# Reshaping a nanobody against RPABC1

A single leucine on the target sat where all three binding loops of the starting nanobody met. The target was DNA-directed RNA polymerases I, II, and III subunit RPABC1 from Gigasporaceae, and the binder was a 118-residue VHH. Every structure and outcome below came from computational prediction, with nothing measured.

Target sequence: MAYETYNKITSEDEFMRMFRIYRTTHEMLKDRGYVVPEGFDKYNYFHRHCVRDGELVKELMMFQVQKEHYPGDRILVLFPDIKTIGINYMKDVCVRLRDLEIGKAIIIYPGTFTIQASKAVQSMNTTEESLYKVELFSERELVVNITQHEFVPKHIVLSAEEKRALLKK

Starting binder: QVQLVQSGGGLVQAGGSLRLSCAASVRLSSFRMIGWYRQAPGKQRELVADIYSGGRTRYADSGKGRFTISRDNAKNTVYLQMNRLKPEDTAVYYCHAILILSPGEEAWGQGTQVTVSS

Backbone model:
Amino acid sequence: MAYETYNKITSEDEFMRMFRIYRTTHEMLKDRGYVVPEGFDKYNYFHRHCVRDGELVKELMMFQVQKEHYPGDRILVLFPDIKTIGINYMKDVCVRLRDLEIGKAIIIYPGTFTIQASKAVQSMNTTEESLYKVELFSERELVVNITQHEFVPKHIVLSAEEKRALLKK
Amino acid sequence: QVQLVQSGGGLVQAGGSLRLSCAASVRLSSFRMIGWYRQAPGKQRELVADIYSGGRTRYADSGKGRFTISRDNAKNTVYLQMNRLKPEDTAVYYCHAILILSPGEEAWGQGTQVTVSS
Repeated sequence: MAYETYNKITSEDEFMRMFRIYRTTHEMLKDRGYVVPEGFDKYNYFHRHCVRDGELVKELMMFQVQKEHYPGDRILVLFPDIKTIGINYMKDVCVRLRDLEIGKAIIIYPGTFTIQASKAVQSMNTTEESLYKVELFSERELVVNITQHEFVPKHIVLSAEEKRALLKK
Repeated sequence: QVQLVQSGGGLVQAGGSLRLSCAASVRLSSFRMIGWYRQAPGKQRELVADIYSGGRTRYADSGKGRFTISRDNAKNTVYLQMNRLKPEDTAVYYCHAILILSPGEEAWGQGTQVTVSS
């Protein structure tokens, strides 16, 4: 993987921002029927799991959860610290999903995607033979109030709006 | 249960090189992070280098520019190449990993002595 990451996260303000995203993400999954760890809503839990030697490591924010009555129904949640997500990152995600035997992923991205990476996600979500479904959320979307119940993947929403705009012409 | 088996290490003259190995009992994709800590006598255990699931690496200042962490996914093995070794690098080096599927679960290797003579 290239050195296209953001600067080190060492400030409490950034810790709190990332904690809010982390907490909102867990709440979204709880609302979907996944069993989430007790304490996910406590800063001390976040700090213990994600902060190492005074640095927040976003890759340690990664977690997996499963449905209460369907333990095989699992989803992997990733928080890449990558400015532009490319095809190599998406290939790594697929290898990880295969090795963990997980069919679904959520990627909470801080920046943007290459054209190839965007197409790969679209293909995974629409191809009958695909073993994996991947949802994309911007970090900005998940800093907001956790009482919002309509979390819509950014990729899917933007695609629909773009199509509607084109059809109006 | 995840096992981390270390190899390498030993006695080396100042300015020399050593390569430490850490072989995991599972695929490396099972870890959020795997890396190396060290502990010199009478000192606290300190980070040396980490490699994260996405391939990002992190280095402590004491070894930055001299140490390189790498992985071989086919062999489920992580390496620490240590060049231009100094007497202050003398310590027990521990392989350390954090798992994806067991939140909060960590694994530690058995420790490898590195001794750098002046």

Numbering runs sequentially along each chain rather than following an antibody scheme.

That leucine, target Leu60, touched binder Arg32 in CDR1, Tyr52 in CDR2 and Ile98 in CDR3. Elsewhere, binder Arg27, Arg56 and Arg58 paired with acidic target side chains. A script chose the replacements, building each variant on the current lead, which at first was the starting binder.

## 1. Arg32Phe + Gly54Ser + Arg56Val

This binder was predicted to bind far less avidly than the current lead. Binder Arg32 had rested against target Leu60 and Met62 and hydrogen-bonded to the Met62 backbone, while binder Arg56 had formed a salt bridge with target Glu55. Phenylalanine and valine side chains cannot supply those polar bonds. However, the variant could not be placed reliably on the target, so its new contacts were unknown.

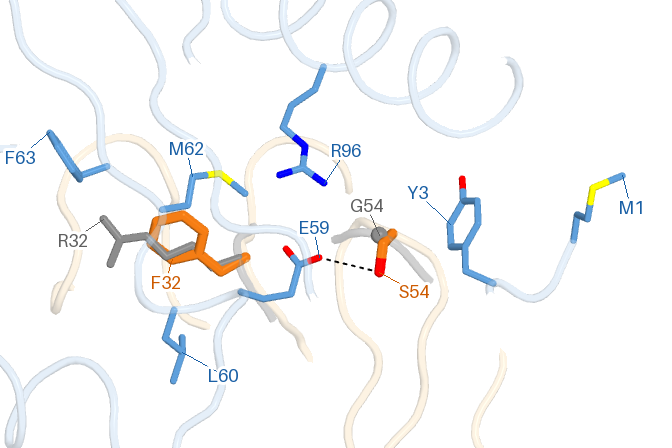
Arg32Phe and Gly54Ser near target Glu59, Leu60 and Met62, with old side chains in gray, new ones in orange and target residues in blue. Here and below, any dashes link polar atoms that lie close in one sampled model; the text goes by what most predictions agree on, which may be fewer bonds.

## 2. Ser30Trp + Arg56Glu + Leu101Ile

This variant was expected to lose affinity. Binder Glu56 gave up the salt bridge to target Glu55, and a negative charge plausibly suited that acidic neighborhood poorly. Binder Trp30 only grazed the target despite its bulk, and Ile101 loosened the contact with target Gln64.

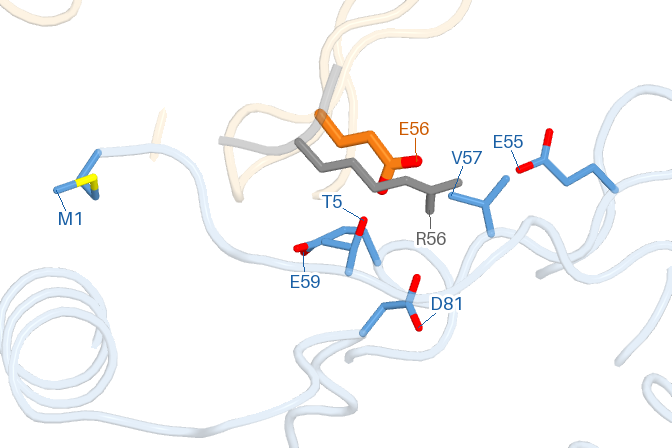
Arg56Glu beside target Glu55, Val57 and Glu59.

## 3. Arg27Val + Ile100Arg + Pro103Val

Computed affinity turned out far lower, and no trustworthy bound arrangement emerged. Binder Arg27 had paired with target Asp99, and binder Ile100 had nestled against target Met62 and Leu100. Removing a salt bridge while pushing a charge into a greasy patch could explain the drop, though neither effect was isolated.

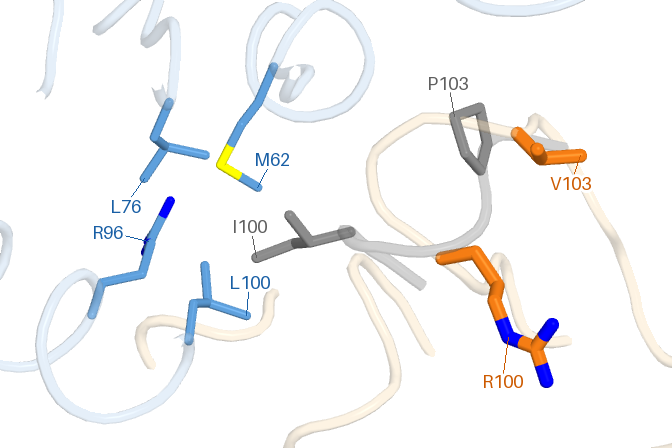
Ile100Arg and Pro103Val with target Met62, Leu76, Arg96 and Leu100.

## 4. Arg58Asn

For Arg58Asn, the prediction was essentially unchanged binding. The binder's CDR2 arginine had formed salt bridges with target Asp53 and Glu55, whereas asparagine only brushed Asp53. Those bridges apparently added little, as can happen when water competes for charged groups. The replacement was not kept.

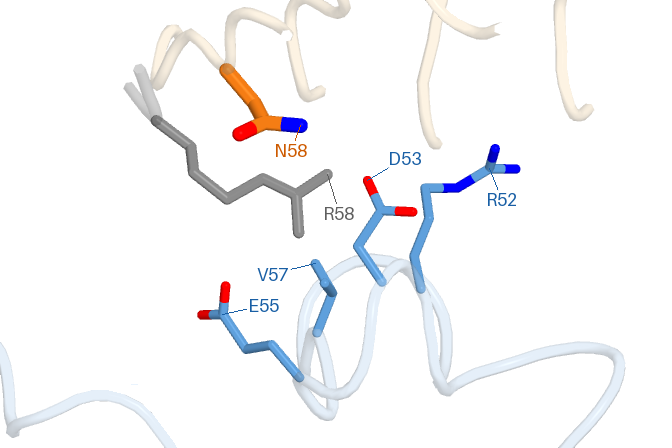
Arg58Asn near target Arg52, Asp53 and Glu55.

## 5. Arg32Lys

The binder with Arg32Lys was predicted to bind more avidly, and it became the current lead. Lysine preserved the packing against target Leu60 and Met62 and the hydrogen bond to the Met62 backbone, and it also bonded to the Leu60 backbone. Its compact charged tip may have fitted among the backbone carbonyls better than arginine's broad, flat one.

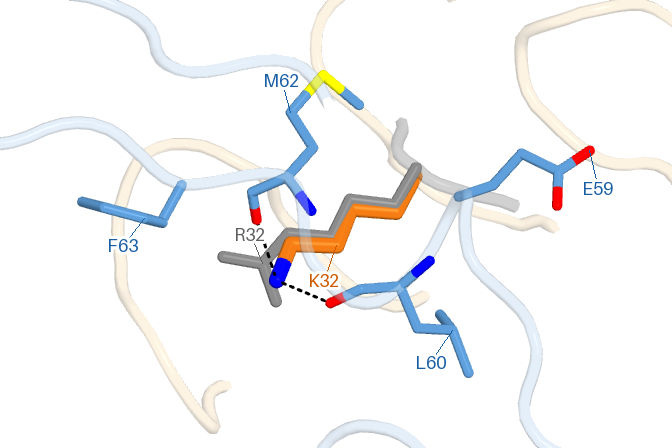
Arg32Lys beside target Leu60 and Met62.

## 6. Gly54Ser + Arg58Lys + Ser102Leu

This variant was expected to gain affinity, and all three replacements were carried forward. Where glycine had offered no side chain, binder Ser54 lay against target Glu59 and hydrogen-bonded to it. Binder Lys58 kept the bridge to target Glu55 but let go of Asp53, and binder position 102 made no lasting contact before or after.

Binder Tyr37, in the framework, and Asp50 also picked up a hydrogen bond and a salt bridge, respectively, with target Arg52. These polar contacts may explain the gain, but no single replacement could take the credit.

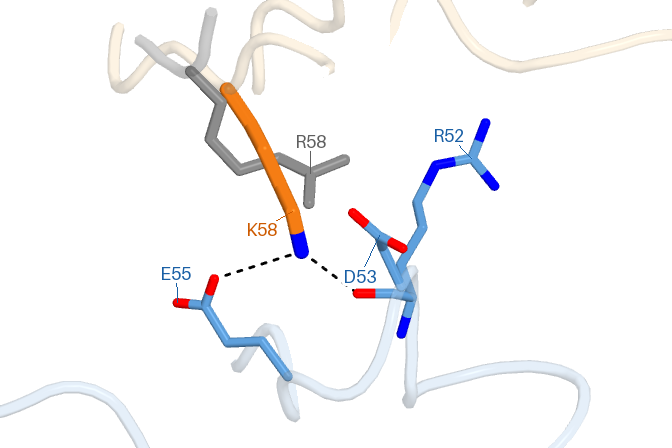
Arg58Lys near target Arg52, Asp53 and Glu55.

## 7. Tyr52Gly

Modelled affinity after Tyr52Gly came out lower. The binder's ring had covered target Val57, Glu59 and Leu60, while glycine scarcely reached Glu59. The bonds to target Arg52 vanished too, suggesting that the ring both supplied packing and held its neighbors in position.

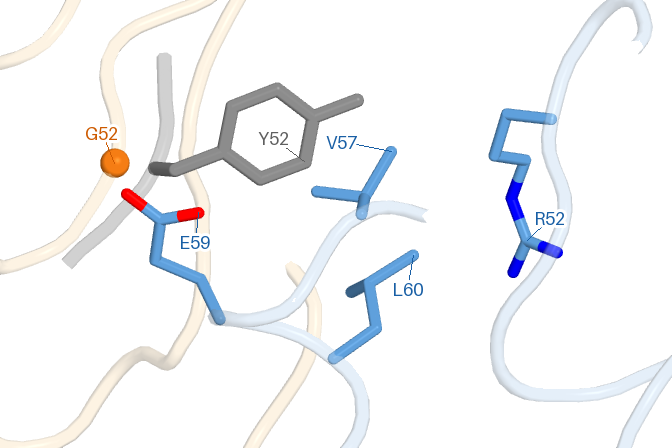
Tyr52Gly with target Arg52, Val57, Glu59 and Leu60.

## 8. Ser29Phe + Arg56Val + Lys58Asn

Here the prediction was weakened binding. In CDR1, binder Ser29 had hydrogen-bonded to target Asp99 and, through its backbone, to Arg96. Phenylalanine merely leaned on target Asp99 and Leu100. Binder Val56 and Asn58 lost hold of the target, erasing the salt bridges to its Glu55 and Glu59. Since Asn58 had been tolerated earlier, the other two replacements seemed the likelier causes.

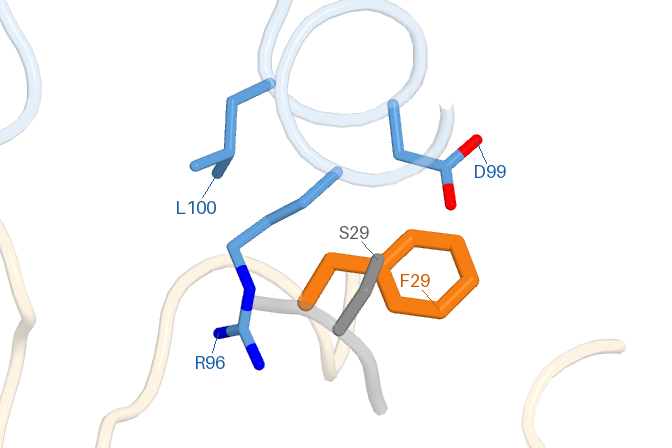
Ser29Phe beside target Arg96, Asp99 and Leu100.

## 9. Leu101Ile

The binder with Leu101Ile was predicted to bind about as avidly as the current lead, which stayed in place. This CDR3 residue still lay against target Gln64, but lost its backbone hydrogen bond there and its contact with target Leu100. The contacts did not explain why that cost so little.

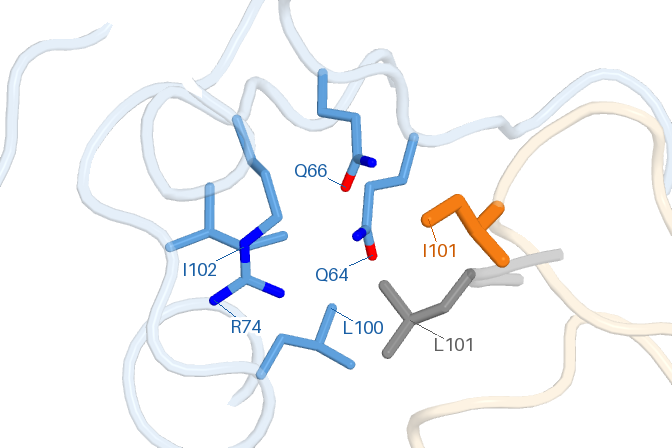
Leu101Ile near target Gln64 and Leu100.

## 10. Tyr52His + Ser54Ile + Pro103Leu

This variant was expected to lose a great deal of affinity. Binder His52 hydrogen-bonded to target Glu59 but no longer covered Val57 or Leu60. Binder Ile54, lacking a hydroxyl, left target Glu59 for Tyr3 and Ile82, and the bonds to target Arg52 disappeared. New packing between binder Leu103 and target Pro37 evidently could not compensate.

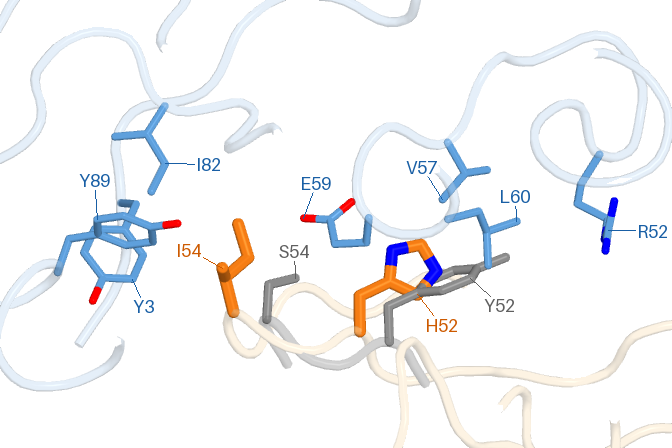
Tyr52His and Ser54Ile with target Tyr3, Val57, Glu59, Leu60 and Ile82.

## 11. Ile100Val

Computed affinity following Ile100Val turned out about the same, and isoleucine was retained. Binder Ile100 had pressed against target Met62, Gln64, Arg96 and Leu100, which the shorter valine only skimmed. A snug fit may have mattered less here than staying nonpolar.

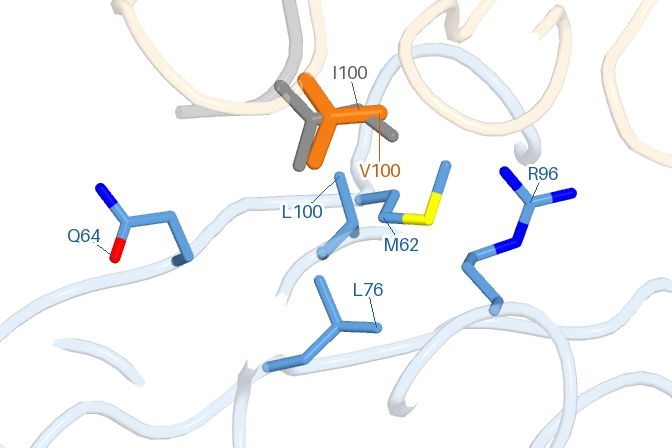
Ile100Val among target Met62, Gln64, Leu76 and Leu100.

## 12. Leu101Phe

For Leu101Phe, the prediction was improved binding, making this the current lead. Phenylalanine kept the backbone hydrogen bond to target Gln64 and the contact with target Leu100, though it no longer lay against Gln64. Binder Ile98 gained packing with target Leu60 as binder Tyr52 lost it, and binder Ile100 traded target Gln64 for Leu76. The ring may therefore have helped indirectly, by settling CDR3 onto the hydrophobic surface.

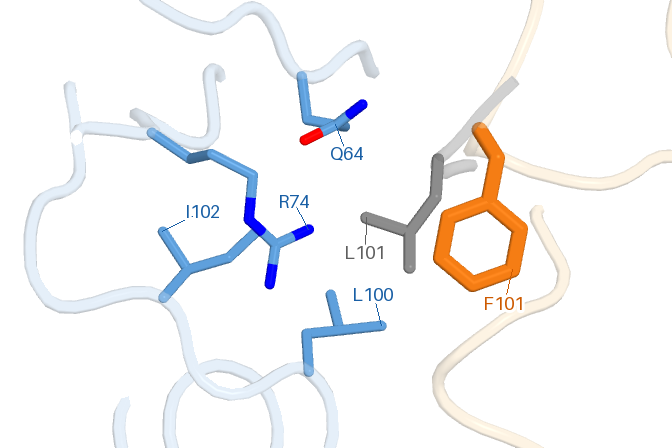
Leu101Phe near target Gln64, Arg74 and Leu100.

## 13. Tyr52Phe

The binder with Tyr52Phe was predicted to bind about as avidly as the current lead, so tyrosine stayed. Both rings rested on target Val57 and Glu59. Together with the glycine result, this suggested that the ring mattered and its hydroxyl was dispensable.

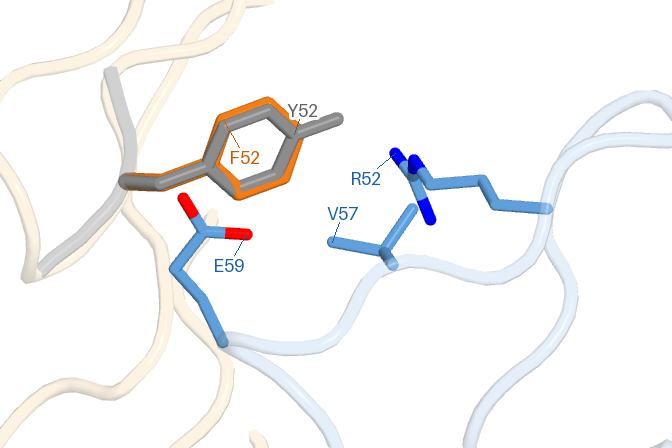
Tyr52Phe beside target Arg52, Val57 and Glu59.

## 14. Arg27Asn + Ser29Tyr + Ser54Tyr

This variant was expected to lose affinity. Target Asp99 lost both its salt bridge with binder Arg27 and its hydrogen bond with binder Ser29, although the new Tyr29 spread along that target helix. Binder Tyr54 still bonded to target Glu59, so the CDR1 changes were the more obvious suspects.

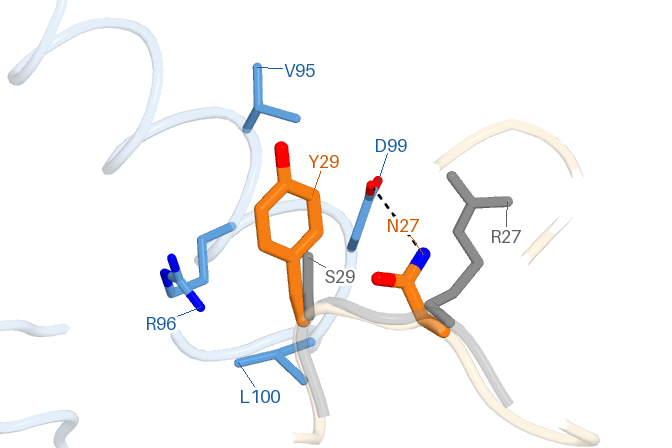
Ser29Tyr and Arg27Asn with target Val95, Arg96, Asp99 and Leu100.

## 15. Ser29Val

Modelled affinity after Ser29Val came out lower. Valine touched target Arg96, Asp99 and Leu100 but made none of serine's hydrogen bonds. As a lone replacement, it gave the clearest sign that nonpolar packing at binder position 29 was a poor trade for polar bonding.

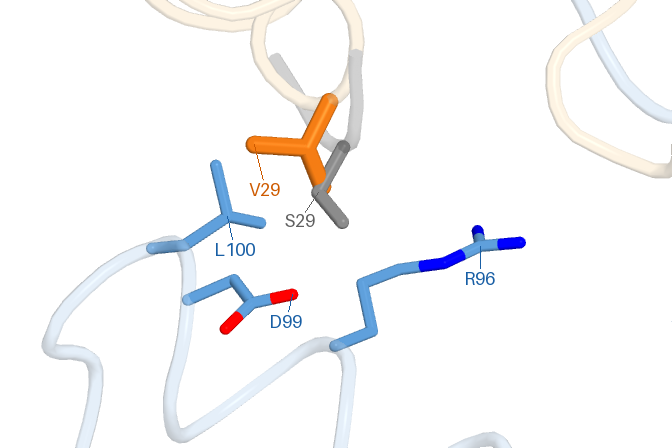
Ser29Val beside target Arg96, Asp99 and Leu100.

## 16. Ser29Phe + Lys32Asn + Arg56Val

The prediction for this trio was weakened binding. Binder Phe29 lost serine's hydrogen bonds, and Val56 lost the bridges to target Glu55 and Glu59. Binder Asn32 bonded to the target backbone at Glu59 and Met62 but no longer packed against Met62. Any of these losses could have contributed.

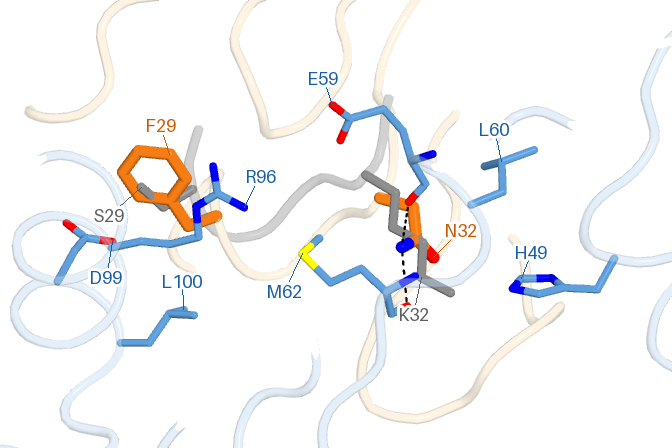
Ser29Phe and Lys32Asn with target Glu59, Leu60, Met62, Arg96 and Asp99.

## What this target wants from a binder

The best design was variant 12, carrying Arg32Lys + Gly54Ser + Arg58Lys + Leu101Phe + Ser102Leu. It was predicted to bind far better than the starting nanobody, with a confidently modelled interface.

Final binder: QVQLVQSGGGLVQAGGSLRLSCAASVRLSSFKMIGWYRQAPGKQRELVADIYSSGRTKYADSGKGRFTISRDNAKNTVYLQMNRLKPEDTAVYYCHAILIFLPGEEAWGQGTQVTVSS

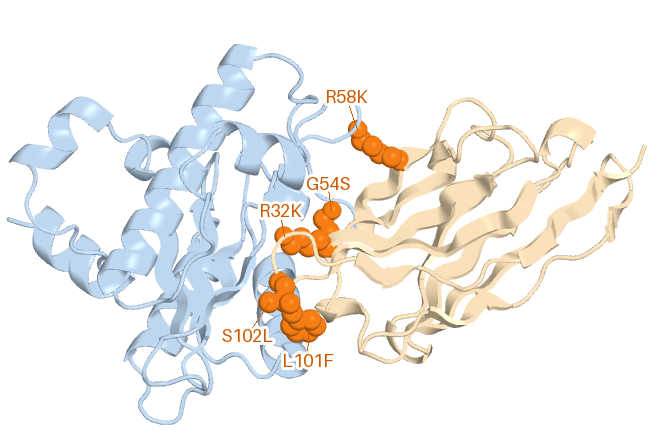
The final complex, with the target in pale blue, the binder in pale orange and side chains that differ from the start as orange spheres.

In CDR1, the predictions favored lysine at position 32, bonding to the backbone of target Leu60 and Met62. They also favored a small hydrogen-bonding serine at 29, which joined binder Arg27 in holding target Asp99.

In CDR2, they favored tyrosine or phenylalanine at 52, with Ser54 and Arg56 facing the target's acidic Glu55 and Glu59, although those two positions were only changed in combinations. Binder position 58 was more forgiving. In CDR3, isoleucine or valine suited position 100, and phenylalanine did best at 101.

The predictions argued against removing the binder's ring at 52 or trading its Ser29 for a larger hydrophobic residue. More tentatively, they argued against placing a charge at binder position 100 or stripping the positive charges from 27 and 56.